The target is a cyclophilin-like fold protein from Roseburia: MVRIQIANQTGTAEALLNDTVAARDFARRLPCTLVAVPVEDGYEAVTAKGCYDPMESVDHFASGDLVWSGGKLLFCARERAVRRPGGIMVIGHMKAGGASWQKLMGEKLSLAVIHETSRKGE

The starting binder is a nanobody, numbered sequentially along its chain: QVQLVESGGGLVQAGGSLRLSCAASGFTVRLYKSGWYRQAPGKEREFVAAIAPGSDTTYYADSVKGRFTISRDNAKNTVYLQMNSLKPEDTAVYYCAVPGPRRRSSRSRIRYWGQGTQVTVSS

Structure prediction before any mutation:
């Protein structure tokens, strides 16, 4: 699992990326910037196309999910069953339970991997 | 308990054909996607082909597109991989794979694998 920060001038949020091929591929391209604009199911940004494994798709997403679809990233603001025969690629989830991350959308976002600091004993 | 049993592997000359079968129990191939993966010695396991439920939409790795065909027989609860125009590079253990129970994306995914069937393509 890879932790990422999503930030703009007004605040930050965190997400956890899962271990799917698409999630790992997305993480390798960080840091990046993107703009997520309102759409029916949440907020959508254009991103680079990447690698994915079709067997890792699912047919539902929930509020807070990060959904990748060949060059687009959707920050989901609702739960929905997907009617697509091949399903969708959920690559992660926003850590906060509330809708606080939605306040960051519409502006330029910086996305980066959060590296955990390790300490050896003293 | 989901069980997947692959069969149909063997030794074949380059340019030849094989048909792999994956018999499933505890899992309904009509309702869920199914796929094939392969692993050559010293390499990572790689995606080969998948078939979607219902619509029979199929997906292939670029290296096999046009040569391999995935299909299923819902009455026999079995998934097939027809492999034509085989090349030495296709030599690998081939695994049938299916997803686990439906889960939220933030939780562990369960994917079931068969024991594998060896395919060896001689030049």

The site includes the target's helical Pro54, Met55 and Glu56, the adjoining Asp53, and residues around His60, Asp65, Pro85 and Asp19. The nanobody meets it with its CDR loops and with framework residues Tyr37 and Phe47. All structures and effects described here are a model's predictions, unverified by experiment. Each mutant is compared with the reference, the best design so far.

Q: In the binder's CDR3, Pro101 has no steady contact, while Arg111 forms salt bridges with target Asp53 and Glu56. After Pro101 to Thr and Arg111 to Ile, how well does this mutant bind?

A: Probably about as well as before, so the reference stays. Ile111 packs against target Met55 and Glu56, and binder Arg103 pairs with target Asp19, perhaps offsetting the lost salt bridges.

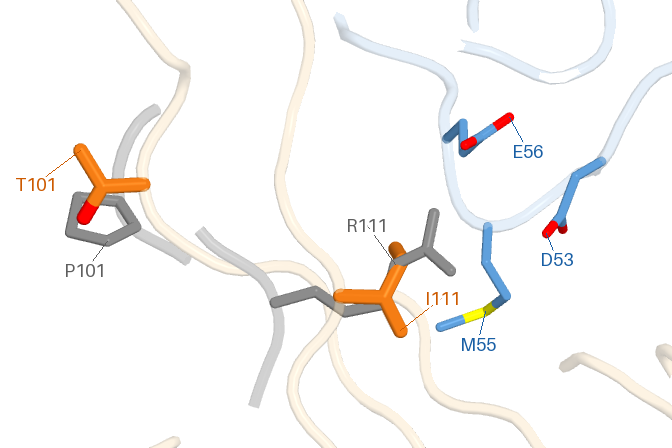
Arg111 to Ile and Pro101 to Thr, with old side chains gray, new ones orange, and target Asp53, Met55 and Glu56 blue. These views use one predicted model apiece and draw its polar contacts as dashes; the text follows the consensus of the predictions, so the two can differ.

Q: Binder Lys33, in CDR1, lies against target Met55. Verdict on Lys33 to Asn?

A: Predicted to be detrimental, with no reliable binding pose. Asparagine is probably too short to cover Met55 and reach the target's backbone as lysine does.

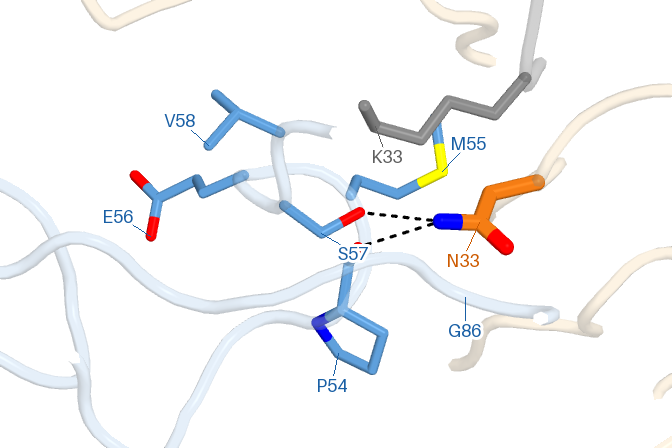
Lys33 to Asn, near target Pro54, Met55 and Ser57.

Q: Binder Gly35 in CDR1 grazes target Met55, and Arg102 in CDR3 hydrogen-bonds to target His60. How would Gly35 to Pro with Arg102 to Lys change the interaction?

A: It would likely weaken it, and the complex becomes uncertain. Proline may distort the strand beside Met55, and lysine offers fewer hydrogen-bonding options than arginine. Either could be responsible.

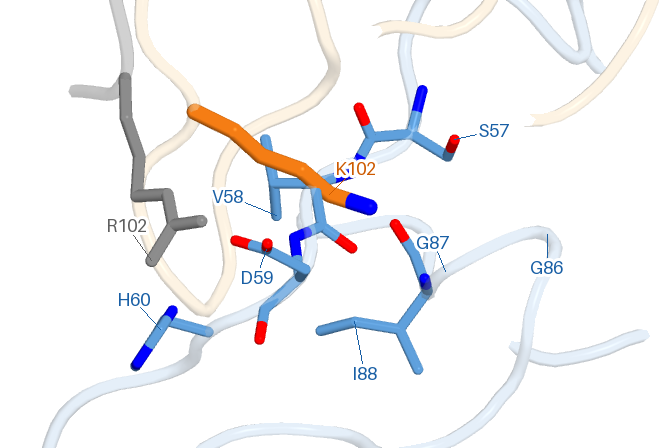
Arg102 to Lys, overlaid on the reference pose near target Val58 and His60.

Q: Binder Gly35 skims target Met55, while Ser105 in CDR3 has no lasting contact. Is Gly35 to Asn with Ser105 to Lys likely to gain or lose affinity?

A: Likely to lose it; the model cannot place this mutant with confidence. Both Gly35 mutants suggest that Met55 needs room here, though each carries a second replacement.

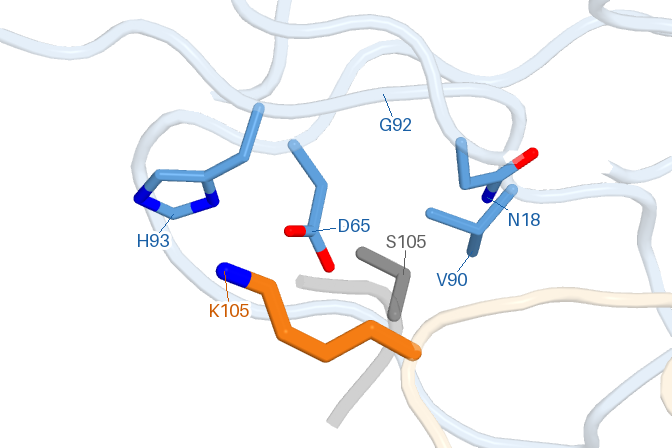
Ser105 to Lys, overlaid on the reference pose near target Asn18, Asp65 and His93.

Q: Binder Ser34 in CDR1 brushes target Met55, and Arg109 in CDR3 brushes Glu56 and Val58. Is Ser34 to Pro with Arg109 to Tyr expected to increase affinity?

A: No; a decrease is expected, and no clear docking emerges. Proline could disrupt the backbone next to binder Lys33, or the tyrosine ring could fit poorly.

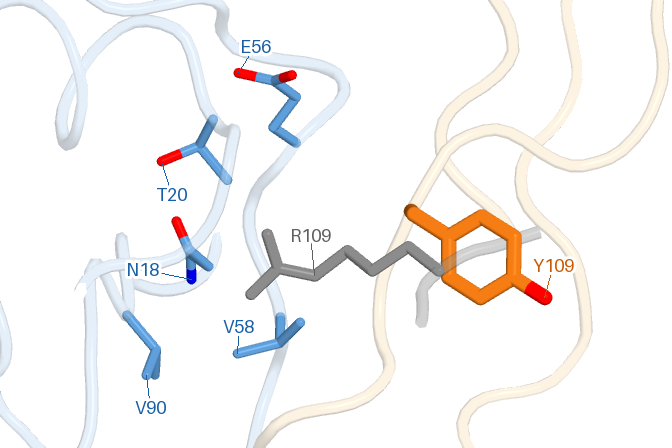
Arg109 to Tyr, overlaid on the reference pose near target Glu56 and Val58.

Q: Ile110, in the binder's CDR3, makes no steady contact with the target. After Ile110 to Thr, how well does the binder bind?

A: Probably better than before, and this mutant becomes the reference. Thr110 also stays clear of the target, so contacts do not explain the gain. A smaller, polar side chain may suit the loop itself.

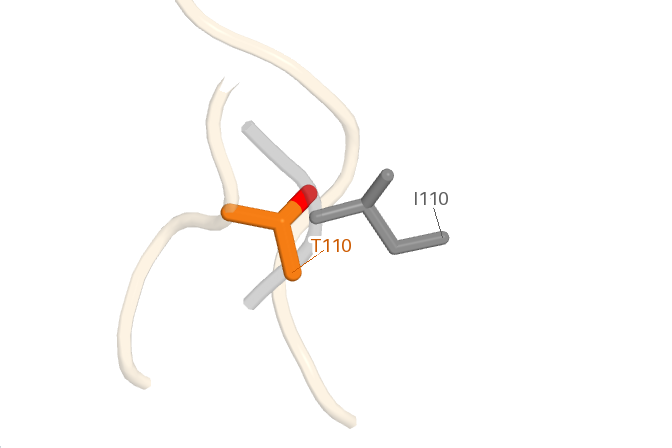
Ile110 to Thr, with no target residue close enough to draw.

Q: Binder Ala50 in CDR2 packs against target Met55. Arg107 in CDR3 rests on target Asp65 and His93 and forms a salt bridge with the former. Verdict on Ala50 to Gly with Arg107 to Lys?

A: Strongly detrimental in the prediction, leaving no dependable pose. Glycine removes a methyl group from beside Met55, while lysine keeps the charge but lacks arginine's flat guanidinium group. Either loss may matter.

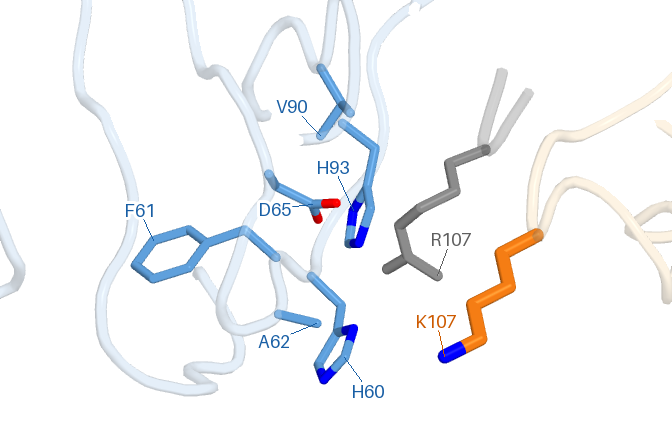
Arg107 to Lys, overlaid on the reference pose near target Asp65 and His93.

Q: Binder Ser55 in CDR2 lightly touches target Pro85, and Arg111 pairs with target Asp53 and Glu56. How would Ser55 to Asp with Arg111 to Ile change the interaction?

A: It likely wouldn't change it, and neither replacement is kept. Binder Asp55 packs on Pro85, while Ile111 only grazes target Asp53, Met55 and Glu56. Once more, the Arg111 salt bridges look dispensable.

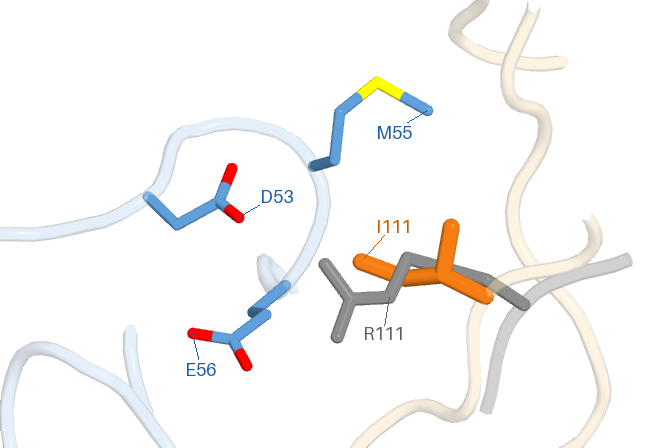
Arg111 to Ile, near target Asp53, Met55 and Glu56.

Q: Binder Ala52 in CDR2 just reaches target Pro85, and Arg103 in CDR3 forms a salt bridge with target Asp19. Is Ala52 to Trp with Arg103 to Phe likely to gain or lose affinity?

A: Likely neither, so the reference stands. The pose shifts: Trp52 lies against target Pro54 and Gly86, Phe103 has no steady partner, and binder Lys33 switches its backbone hydrogen bonds to target Met55 and Ser57. New packing may balance the lost charge pair.

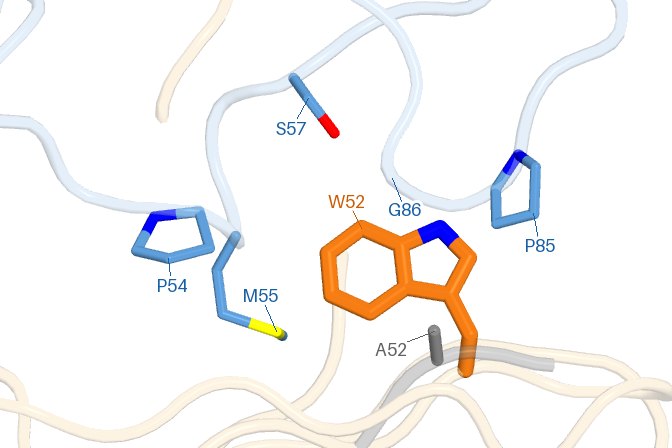
Ala52 to Trp, near target Pro54, Pro85 and Gly86.

Q: Binder Ala97, at the base of CDR3, sits at the edge of contact with target Met55. Is Ala97 to Phe expected to increase affinity?

A: No; a large decrease is expected, and the model finds no convincing complex. Although phenylalanine often packs well with methionine, here the ring probably fills space that Met55 needs.

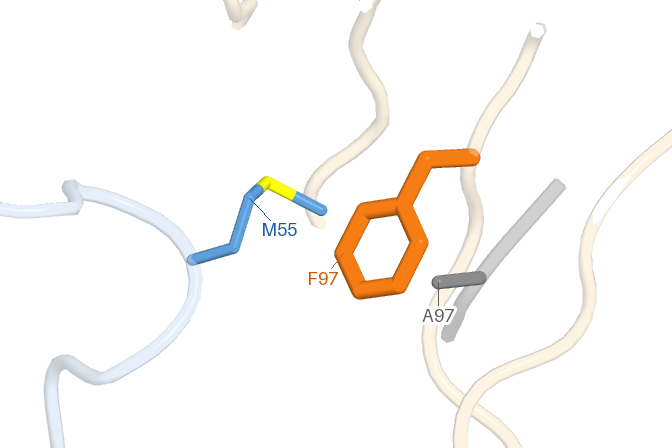
Ala97 to Phe, beside target Met55.

Q: In the binder's CDR3, Ser106 touches target Met1 and hydrogen-bonds through its backbone to Asn18, on which Ser108 also packs. After Ser106 to Pro and Ser108 to Gly, how well does this mutant bind?

A: Probably less well than before. Pro106 keeps Met1 but loses the hydrogen bond, and Gly108 merely skims target Thr20. Binder Arg107 also leaves target His93, suggesting that the altered backbone unsettles the loop.

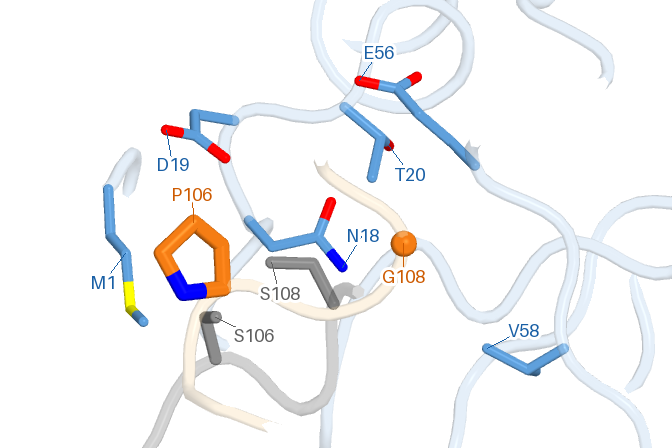
Ser106 to Pro and Ser108 to Gly, near target Met1, Asn18 and Thr20.

Q: Binder Ser34 makes only glancing contact with target Met55. Verdict on Ser34 to His?

A: Likely detrimental, with the binding arrangement left in doubt. A rigid, polar ring may fit badly among the binder residues that surround Met55.

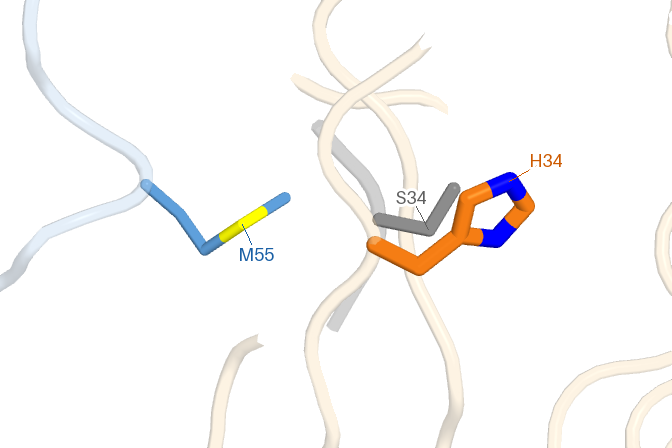
Ser34 to His, beside target Met55.

Q: In the current reference, binder Arg109 hydrogen-bonds to the backbone of target Ser57, and Arg111 pairs with Asp53 and Glu56. How would Arg109 to Pro with Arg111 to Ile change the interaction?

A: It is predicted to strengthen it, and both replacements join Thr110 in the reference. Pro109 packs on target Glu56 and Val58, while Ile111 lightly touches Met55 and Glu56. Earlier Ile111 mutants were neutral, which points toward the proline, perhaps through packing and loop stiffening, but it is not tested alone.

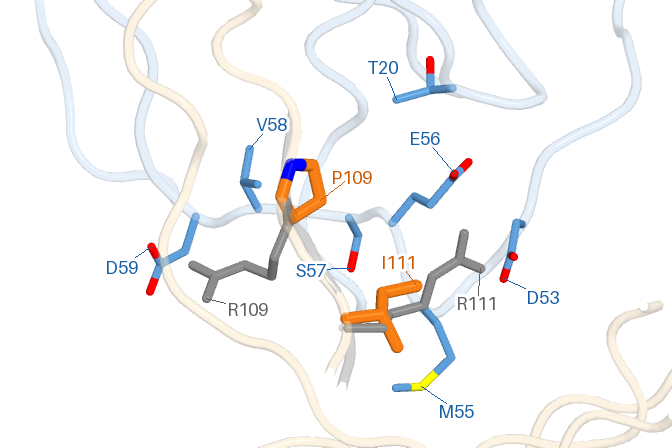
Arg109 to Pro and Arg111 to Ile, near target Asp53, Met55, Glu56 and Val58.

Q: Binder Ser34 still grazes target Met55, and Tyr59 in CDR2 rests on target Pro54. Is Ser34 to Met with Tyr59 to Phe likely to gain or lose affinity?

A: Likely to gain it, and both are carried forward. Phe59 covers target Pro54 and Gly86, binder Thr57 meets Pro85, and binder Pro99 packs on Met55. Shedding the hydroxyl may let the ring settle closer. Met34 hardly touches the target, though its flexible, nonpolar chain may fit where proline and histidine would not. The credit cannot be divided.

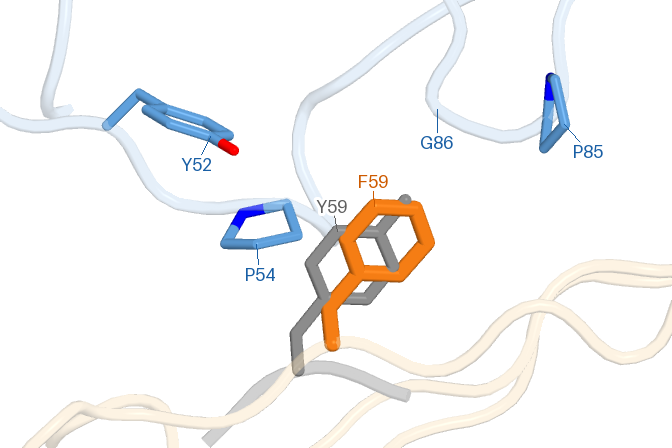
Tyr59 to Phe, near target Pro54, Pro85 and Gly86.

Q: Neither Pro101 nor Arg104 in the binder's CDR3 holds a steady target contact. Is Pro101 to Thr with Arg104 to Tyr expected to increase affinity?

A: No; a large decrease is expected. Neither new residue engages the target, but binder Ser106 loses target Asn18, and Arg107 cedes target Asp65 to Arg102. The loop appears to rearrange. Thr101 was tolerated earlier, which casts some suspicion on Tyr104, although the background differs.

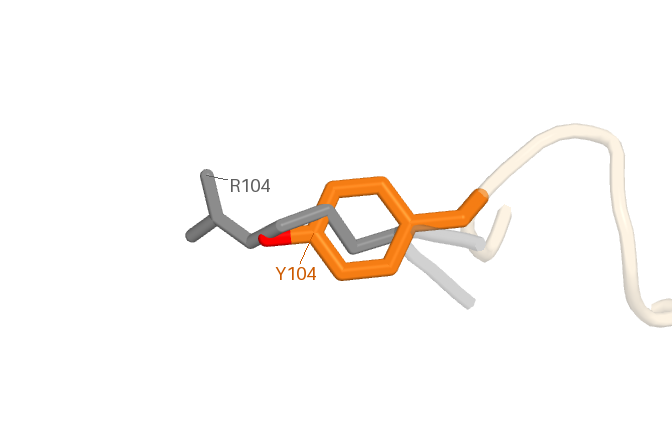
Arg104 to Tyr, with no target residue near enough to show.

Q: Binder Ser108 now lies lightly against target Asn18, Asp19 and Thr20. After Ser108 to Gly alone, how well does the binder bind?

A: Probably less well than before. Gly108 still brushes Asn18 and Thr20, but binder Arg107 loses target Asp65 and His93, with Arg102 taking over Asp65. Glycine's flexibility plausibly loosens the loop.

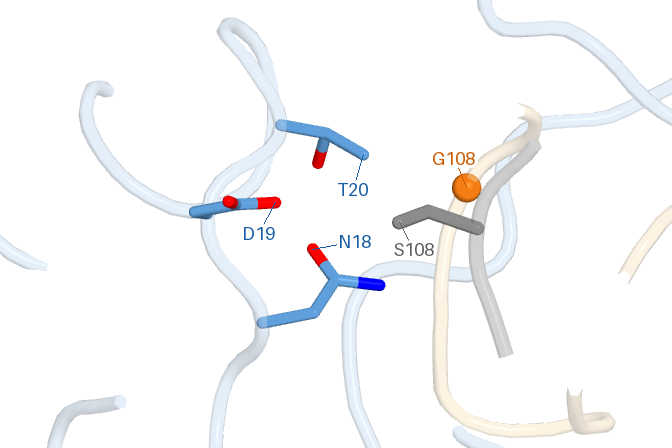
Ser108 to Gly, beside target Asn18, Asp19 and Thr20.

Q: Binder Pro101 stays off the target, while Ser108 skims target Asn18 through Thr20. Verdict on Pro101 to Thr with Ser108 to Gly?

A: Detrimental, the model predicts. Gly108 gains a backbone hydrogen bond to target Asp19, but binder Arg102 lets go of target His60. A looser loop again seems to cost a contact elsewhere.

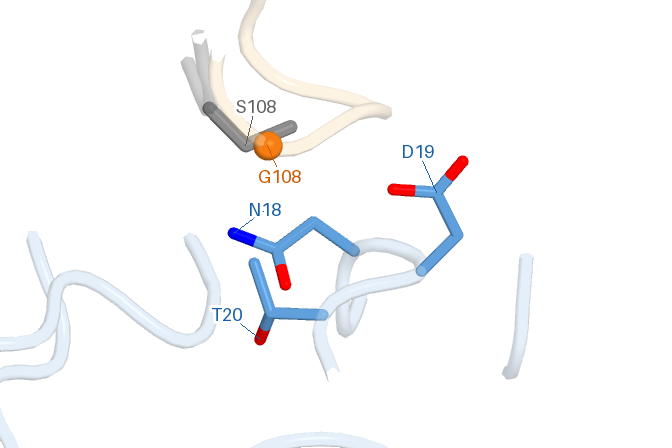
Ser108 to Gly in this double mutant, with target Asn18, Asp19 and Thr20.

Q: Binder Phe59 covers target Pro54 and Gly86, and Ser108 grazes Asn18 through Thr20. How would Phe59 to Tyr with Ser108 to Gly change the interaction?

A: It would likely weaken it, so the reference is unchanged. Tyr59 packs only on Pro54, binder Thr57 leaves target Pro85, and Arg107 loses target Asp65. The contacts favor phenylalanine, but Gly108 is unfavorable by itself and could explain the decline.

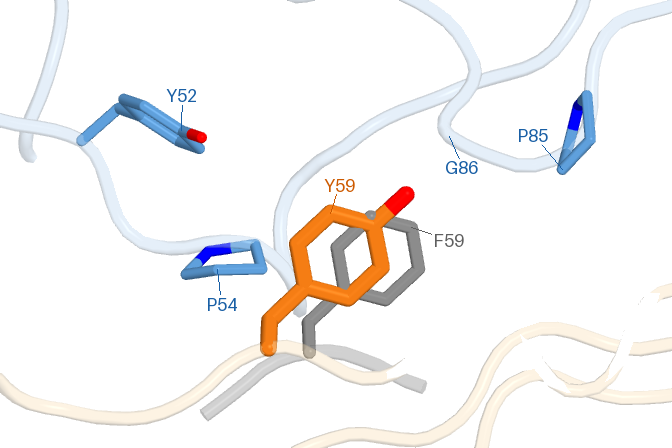
Phe59 to Tyr, near target Pro54, Pro85 and Gly86.

The best design overall carries Ser34 to Met, Tyr59 to Phe, Arg109 to Pro, Ile110 to Thr and Arg111 to Ile. Its interface is confidently modelled, and it is predicted to bind far better than the start: QVQLVESGGGLVQAGGSLRLSCAASGFTVRLYKMGWYRQAPGKEREFVAAIAPGSDTTFYADSVKGRFTISRDNAKNTVYLQMNSLKPEDTAVYYCAVPGPRRRSSRSPTIYWGQGTQVTVSS

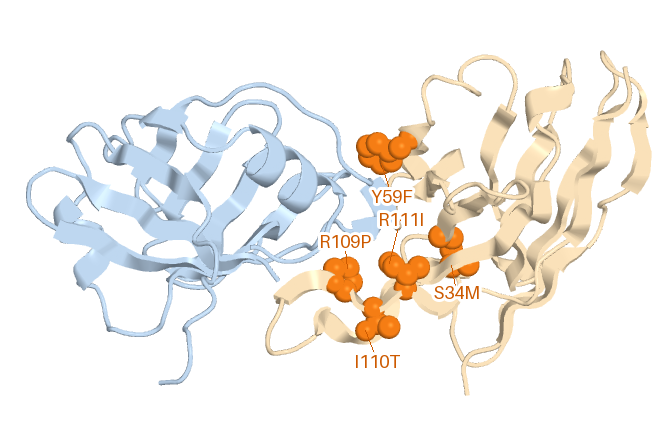
The final complex, with the target pale blue, the binder pale orange and the replaced side chains as orange spheres.

What, then, does this target want? The predictions favor a close-fitting, mostly nonpolar cradle for its Met55, built from binder Lys33, Tyr37, Phe47, Ala50, Pro99 and Ile111, with small residues at 35 and 97 leaving room. At the rim, the long Lys33 hydrogen-bonds to target Pro54 and Ser57, and Tyr37 to Asp53. Nonpolar rings suit the neighboring surfaces: Phe59 over target Pro54 and Gly86, and Pro109 over Glu56 and Val58. Thr110 is favored without any steady contact, and Met34 is at least accommodated.

Positive charge appears useful in particular places, with binder Arg102 at target His60, Arg103 at Asp19, and Arg107 at Asp65 and His93, whereas arginines at 109 and 111 can go. The predictions argue against shortening Lys33, putting histidine at 34, crowding Met55 from 97, or placing glycine at 108. They also advise care throughout the middle of CDR3, where residues that scarcely meet the target seem to position those that do.